Side-chain preferences of a nanobody against a PfkB domain-containing protein

A phenylalanine, the penultimate residue of the target chain, stands at the end of a helix in the site examined here. The target is a carbohydrate kinase PfkB domain-containing protein, possibly just one domain of it, and the binder is a nanobody. All structures and effects on binding are a prediction model's estimates, presumably sensible but never measured.

Target sequence: MEIKTIVIGDIFQCYCDDAGAEFKINIDINTAKVDSVGVGDLTIANLIAATKKAKKLFVNYLIDTKSESFFD

Starting nanobody: EVQLVESGGGLVKPGGSLRLSCAASGMVIEFFVVAWFRQAPGKEREFVSAILIDRSIKYADSVKGRFTISRDNAKNSLYLQMNSLRAEDTAVYYCAADNRPLSRYDFKYWGQGTLVTVSS

Predicted starting complex, target first:
């Protein structure tokens, strides 16, 4: 599964390409709500796997913005 | 559309226990820094506890060992178990959330608070 990420305004977008299924997992940065749009032979299993990976990538993105050190 | 609503406050005797809840809506609490703060009458709001994005947990020294923060992602809710309560724990307790907070006290979302009174 190939995944590319981009931030467009307030959306953390994952573009996914897996065996002829192309889809986007959009995560609203302000609410963390997830939305997806797919093209081709999209299965529930592929969507679940891609969403899980997109959420992990989003967590890494949030950590990389360095918001947490002041709680020590 | 985002709301945080605290509940579970009340009157309790010293040495007692209380469990606070914070129900979140309009946002997915799992991907936020979530925290409890409190404000006693005539005092500034102070940090109590937080769960960070990396899931590590922080406590103010004054509550460490007595309070336990937890989160239930399926219920989109945050909790504070308060044991061995003391008179100085009397305050309005606030739930707060932000996925990119700029400072300890600069959270994007806040609840309206729930009053905890510890008194004989």
């Amino acid at each position: 599964m190939e995944i590319k990420t981009i931030v467009i305004g307030d959306i953390f977008q994952c573009y996914c390409d897996d065996a002829g299924a192309e889809f986007k997992i959009n995560i609203d940065i302000n609410t963390a709500k997830v939305d997806s749009v797919g093209v081709g032979d999209l299965t529930i299993a592929n969507l679940i796997a891609a969403t899980k990976k997109a959420k992990k990538l989003f967590v890494n993105y949030l950590i990389d913005t360095k918001s947490e050190s002041f709680f020590d | 559309e985002v709301q945080l609503v605290e509940s579970g406050g009340g009157l309790v005797k010293p040495g007692g226990s209380l469990r606070l809840s914070c129900a979140a809506s309009g946002m997915v609490i799992e991907f936020f820094v979530v925290a409890w703060f409190r404000q006693a009458p005539g005092k500034e709001r102070e940090f109590v506890s937080a769960i960070l994005i990396d899931r590590s947990i922080k406590y103010a020294d004054s509550v460490k060992g007595r309070f336990t923060i937890s989160r239930d992602n399926a219920k989109n809710s945050l909790y504070l178990q308060m044991n061995s309560l003391r008179a100085e724990d009397t305050a309005v307790y606030y739930c707060a959330a932000d996925n990119r907070p700029l400072s300890r006290y600069d959270f994007k979302y806040w609840g309206q608070g729930t009053l905890v009174t510890v008194s004989s």

Numbering runs sequentially along each chain, without an antibody scheme. Each step mutates the baseline, meaning the best design so far, and is judged against it.

(1) With tyrosine in place of Phe31 in CDR1, predicted affinity increases. The starting nanobody has no reliable placement on the target, whereas the variant rests Tyr31 against target Ala32, Lys55, Phe58 and Val59. An aromatic ring with a polar tip plausibly suits this largely hydrophobic patch bordered by a lysine. The mutation enters the baseline.

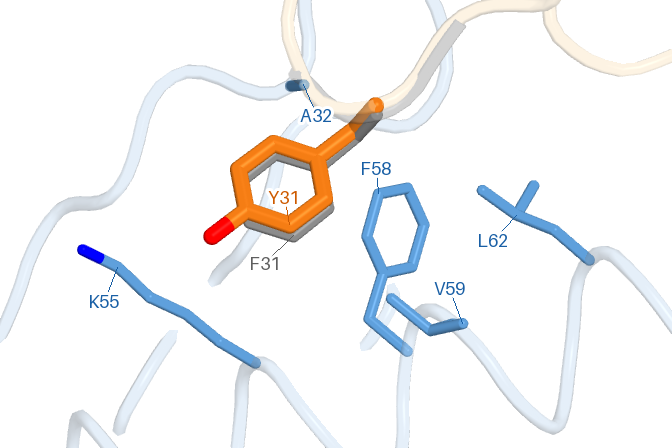
Tyrosine (orange) in place of Phe31 (gray), with target Ala32, Lys55, Phe58, Val59 and Leu62 in blue. Here and below, any dashes link polar atoms that lie close in one sampled model; some don't hold up in repeat predictions, and the text doesn't count them.

(2) Aspartate in place of Phe32, the next CDR1 residue, sends computed binding sharply down. The phenylalanine lies against target Thr31, and without it the complex cannot be modelled with confidence. A short, charged side chain is probably a poor substitute for the ring's packing surface, and Phe32 stays.

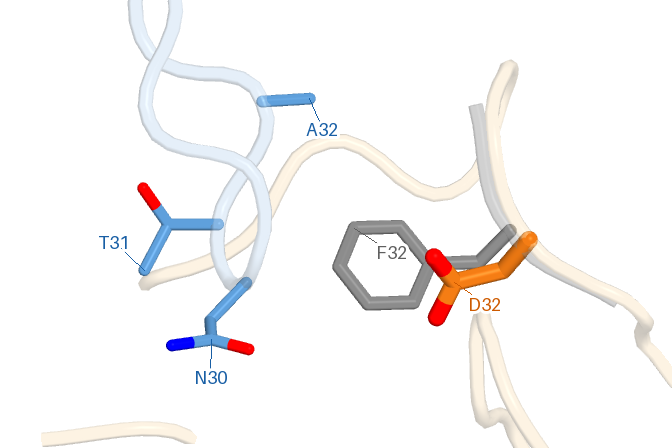
Aspartate in place of Phe32, beside target Asn30, Thr31 and Ala32.

(3) In CDR2, serine in place of Asp54 makes predicted affinity rise greatly. The aspartate only grazes target Ile63, while the serine hydrogen-bonds to target Glu68 through both its backbone and its side chain. The likely benefit is twofold, since a negative charge near the glutamate disappears and a small hydrogen-bond donor takes its place. Ser54 is carried forward.

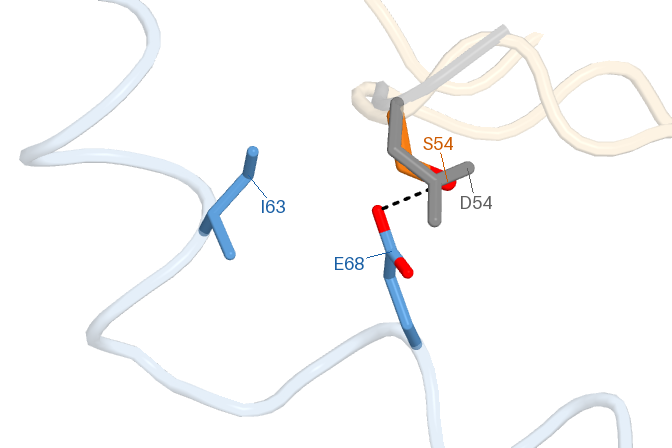
Serine in place of Asp54, with target Ile63 and Glu68.

(4) With glutamate in place of Lys108 in CDR3, predicted affinity falls steeply. The lysine donates a hydrogen bond to target Asn30, and the variant has no dependable pose. A carboxylate cannot act as that donor, although the charge reversal may also matter in itself. The baseline keeps its lysine.

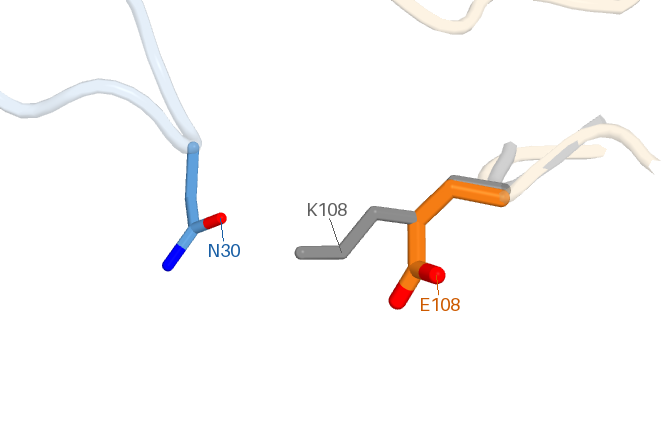
Glutamate in place of Lys108, near target Asn30.

(5) This step puts leucine in place of Asn99 in CDR3, and computed binding goes far down. Asn99 hydrogen-bonds to the backbone of target Ile29 while leaning on target Leu62; with leucine, no convincing complex forms in the model. The two side chains are similar in size, which suggests that the polar amide is what counts. Asn99 is retained.

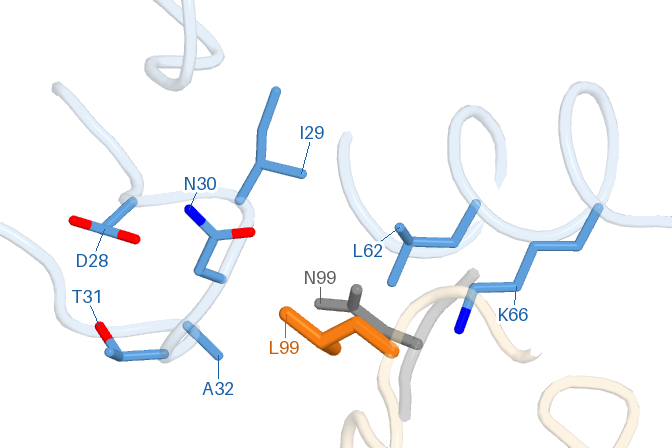
Leucine in place of Asn99, with target residues including Ile29, Asn30 and Leu62.

(6) With arginine in place of Leu102, also in CDR3, predicted affinity rises. Either residue merely brushes target Phe70, and elsewhere binder Lys58 loses its salt bridge to target Asp72. These contacts do not explain the gain. Arg102 joins the baseline.

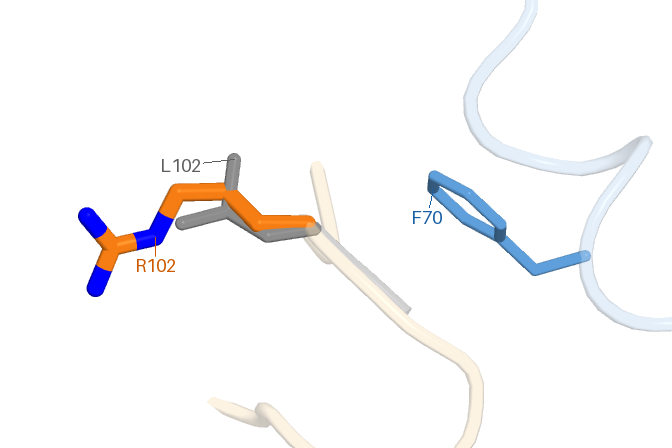
Arginine in place of Leu102, beside target Phe70.

(7) Methionine in place of Ile53 in CDR2 brings a large decrease in predicted affinity. Isoleucine contacts target Leu62 and Ile63, and its backbone hydrogen-bonds to target Glu68. Methionine extends the packing to target Val59 but loses that bond, and binder Arg100 lets go of target Ile29 and Asn30. Binder Lys58 regains its salt bridge and binder Arg104 bonds to the backbone of target Phe70 and Asp72, without compensating. The longer side chain may shift the nanobody's seating, and Ile53 remains.

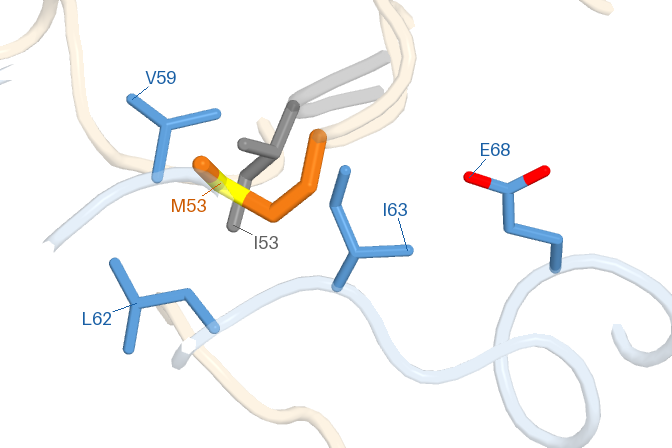
Methionine in place of Ile53, with target Val59, Leu62, Ile63 and Glu68.

(8) When CDR1 carries tyrosine in place of Phe32, computed binding goes down severely. The baseline's ring sits against target Thr31, but the variant cannot be placed reliably. Since only a hydroxyl is added, the ring's surroundings seem to have little tolerance for extra length or polarity. The mutation is discarded.

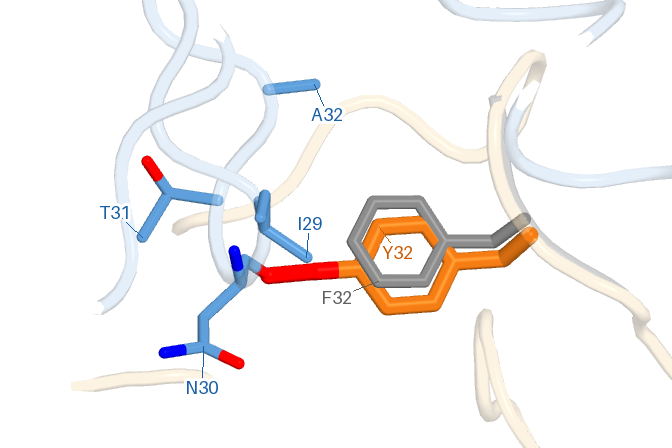
Tyrosine in place of Phe32, alongside target Ile29 through Ala32.

(9) With tyrosine in place of Val33 in CDR1, predicted affinity decreases. Valine touches target Phe71, whereas tyrosine lies against target Ser67 and Glu68 and hydrogen-bonds to the latter. Binder Lys58 and Arg104 gain the same bonds as in step 7, but binder Ile53 loses its backbone bond to Glu68 and binder Pro101 leaves Ser67. The large ring apparently makes its contacts at its neighbours' expense, and it is not kept.

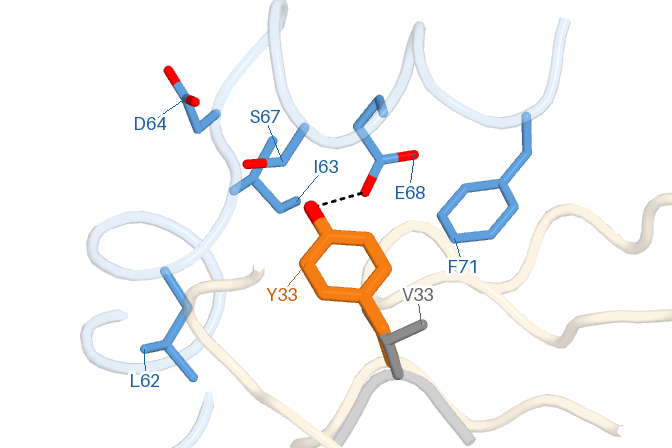
Tyrosine in place of Val33, with target residues including Ser67, Glu68 and Phe71.

(10) Two CDR1 mutations come together, glutamate in place of Gly26 and glutamate in place of Tyr31, and predicted affinity falls sharply. In the baseline, Gly26 skims target Thr31 and Lys33 while Tyr31 covers the patch around target Phe58; the variant has no trustworthy pose. Putting a charge on that hydrophobic patch is a plausible cause, but the two effects cannot be separated. Neither mutation is adopted.

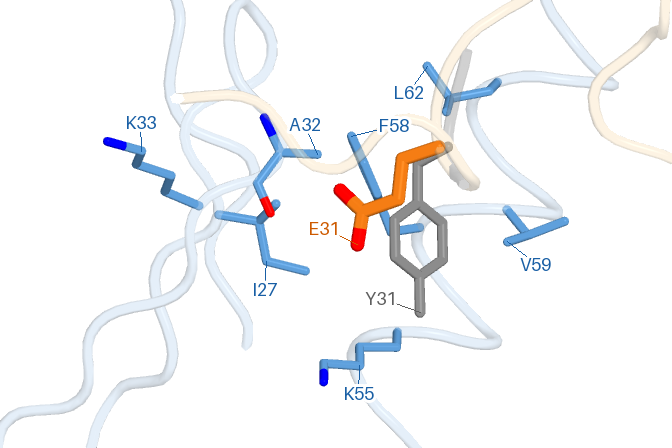
Glutamate in place of Tyr31, overlaid on the baseline pose, with target residues including Ala32, Lys55, Phe58 and Val59.

(11) Pairing isoleucine in place of Gly26 with leucine in place of Phe32 takes computed binding far down. Ile26 scarcely reaches target Lys33, and Leu32 keeps the contact with target Thr31 while adding Ala32. In CDR3, Asn99 trades target Leu62 for Ile29, and Arg100 loses its hold on target Ile29 and Asn30. The Phe32 ring may help to support CDR3, although either mutation could be responsible. The baseline stands.

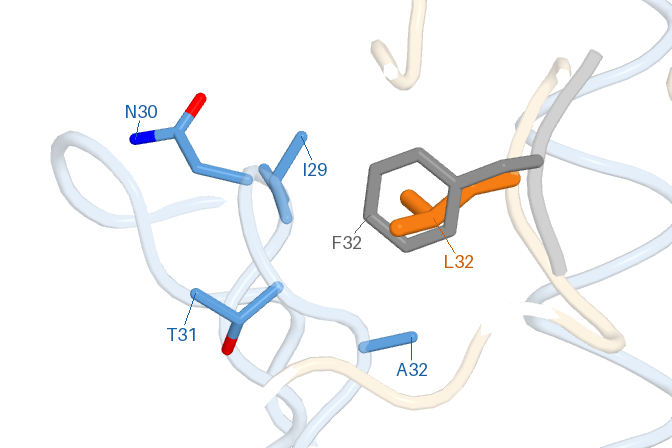
Leucine in place of Phe32, with target Ile29 through Ala32.

(12) With proline in place of Leu52 in CDR2, predicted affinity decreases greatly. Leucine fits against target Glu68 and Phe71, which proline hardly reaches, and binder Arg104 and Phe107 also come away from Phe71. New contacts, from binder Val33 and Arg55 to Glu68 and from binder Ser54 to target Ile63, do not make up for this. The shorter, more constrained residue probably loosens the enclosure around Phe71, and Leu52 stays.

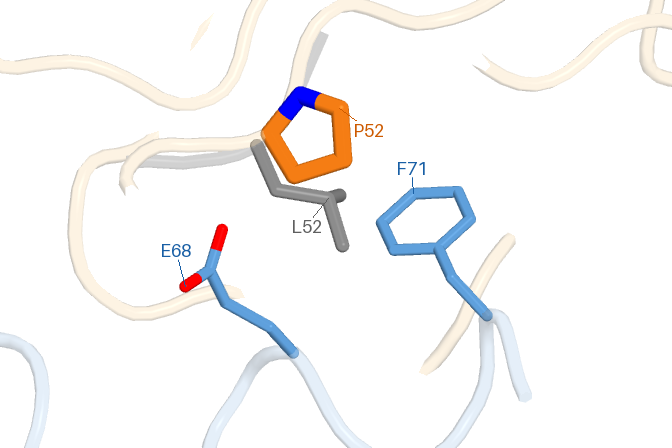
Proline in place of Leu52, facing target Glu68 and Phe71.

(13) Arginine in place of Lys58 in CDR2 leaves predicted affinity essentially unchanged. Both residues lie against target Phe71, and arginine adds a hydrogen bond to its backbone and a salt bridge to target Asp72. Such bonds at the chain's end may be worth little, perhaps because water competes for them. The baseline retains lysine.

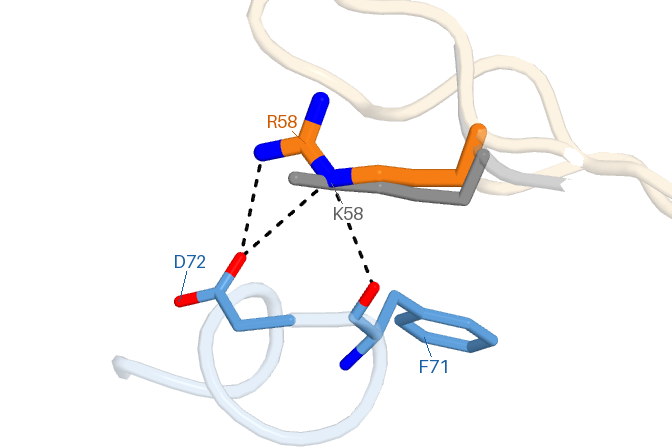
Arginine in place of Lys58, with target Phe71 and Asp72.

(14) Phenylalanine in place of Tyr31 reverses the first mutation, and computed binding goes down. Both rings meet target Ala32, Lys55, Phe58 and Val59, so the contacts offer no explanation. The comparison does isolate the hydroxyl, which the predictions favor even with Ser54 and Arg102 present in the binder. Tyr31 is kept.

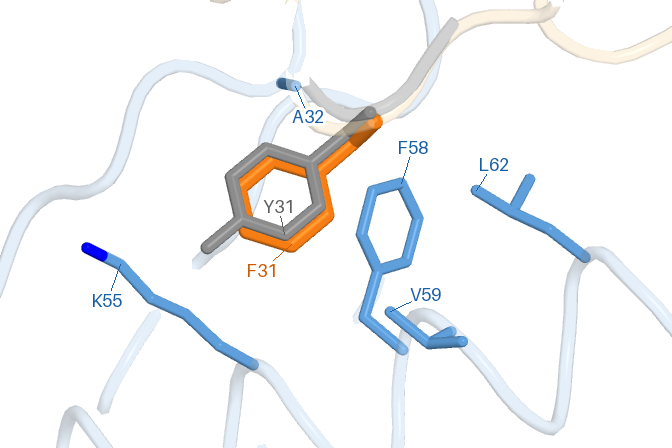
Phenylalanine in place of Tyr31, with target Ala32, Lys55, Phe58, Val59 and Leu62.

(15) With valine in place of Met27 in CDR1 and valine in place of Pro101 in CDR3, predicted affinity falls. Position 27 still touches target Thr31, but position 101 moves from target Ser67 to Phe71, and binder Arg104 gains a bond to the backbone of target Phe70. Losing proline's rigidity could reshape the loop, though neither mutation is tested alone. Both are dropped.

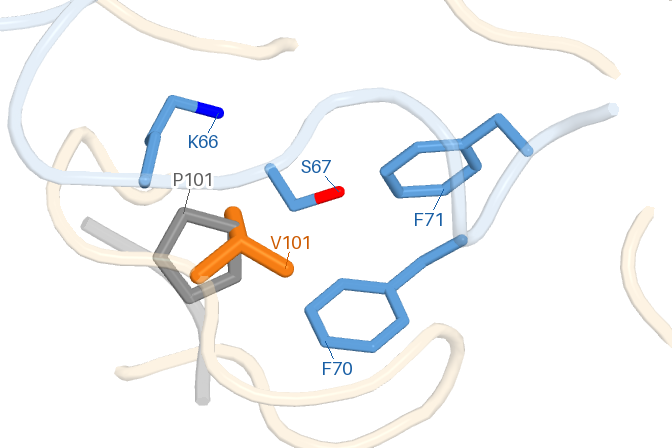
Valine in place of Pro101, near target Lys66, Ser67, Phe70 and Phe71.

(16) With aspartate in place of Gly26 and isoleucine in place of Val33, both in CDR1, computed binding goes up. Where glycine makes only glancing contact, Asp26 forms a salt bridge with target Lys33, and Ile33 keeps target Phe71 while also reaching Glu68. Binder Phe32 now meets target Asn30, and the backbone of binder Pro101 bonds to target Ser67. Charge pairing, slightly fuller packing or both may be responsible, and the pair enters the baseline.

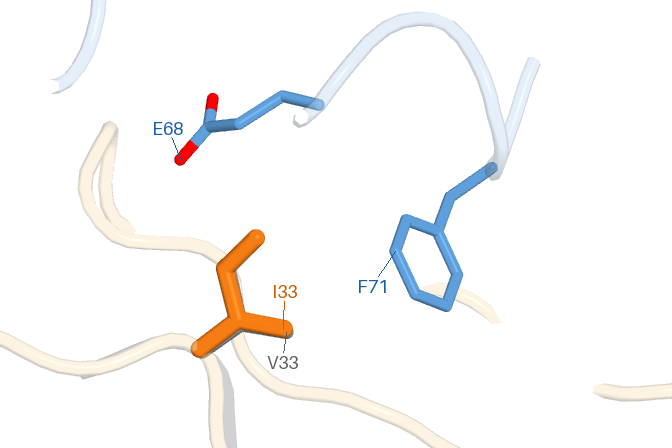
Isoleucine in place of Val33, with target Glu68 and Phe71.

(17) Tyrosine in place of Met27 accompanies arginine in place of Ile33, and predicted affinity falls steeply. The original CDR1 residues rest on target Thr31 and on target Glu68 and Phe71, respectively, while the variant's placement is uncertain. A long, charged arginine may fit poorly beside Phe71, but the tyrosine could contribute too. Neither is carried forward.

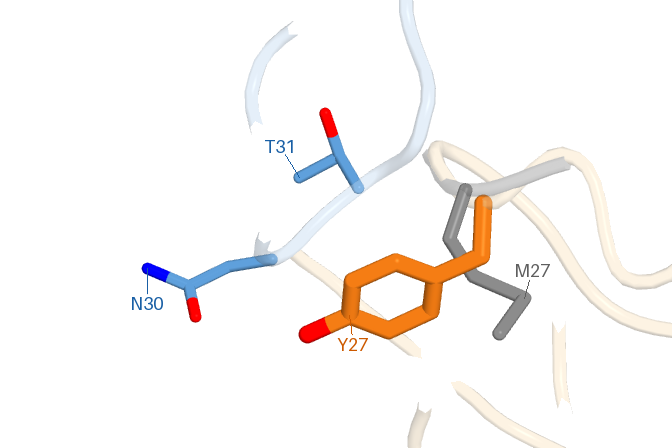
Tyrosine in place of Met27, beside target Asn30 and Thr31.

The best design overall is that of step 16, which differs from the start by Asp26, Tyr31, Ile33, Ser54 and Arg102. Its interface is modelled with confidence, and its predicted affinity is far above that of the starting nanobody.

Final nanobody: EVQLVESGGGLVKPGGSLRLSCAASDMVIEYFIVAWFRQAPGKEREFVSAILISRSIKYADSVKGRFTISRDNAKNSLYLQMNSLRAEDTAVYYCAADNRPRSRYDFKYWGQGTLVTVSS

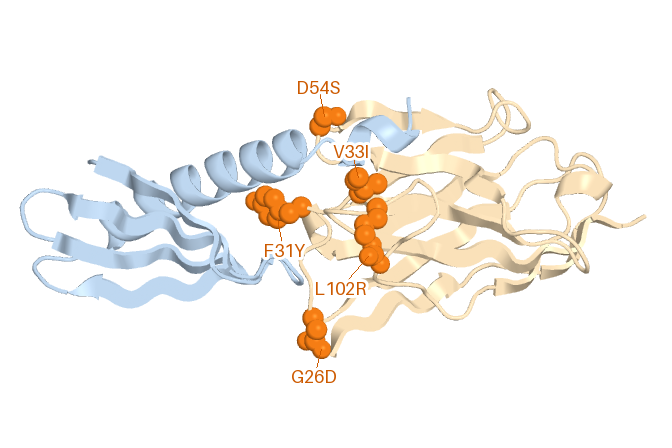
The final complex, with the target in pale blue, the binder in pale orange and the side chains that differ from the start as orange spheres.

Taken together, the predictions favor a binder that surrounds target Phe71, here with Ile33, Phe47, Ala50, Leu52, Lys58, Arg104 and Phe107. Within this group, medium-sized aliphatic side chains suit positions 33 and 52. Target Glu68 appears to want hydrogen-bond donors, supplied by a small, neutral Ser54 and the backbone of Ile53. The patch around target Phe58 is best served by tyrosine at binder position 31. Along target Ile29 to Thr31, the favored binder residues are phenylalanine at 32, asparagine at 99 and lysine at 108. Aspartate at 26 complements target Lys33, although it is supported only together with Ile33, and arginine at 102 is preferred for no evident structural reason.

The predictions disfavor acidic residues at binder positions 32, 54 and 108, and probably at 31, as well as tyrosine at 32 or 33, proline at 52, methionine at 53 and leucine at 99. Extra bonds to target Asp72 come with no computed gain, so the priority is to preserve the packing around target Phe71 and the hydrogen bonds to target Glu68, Ile29 and Asn30.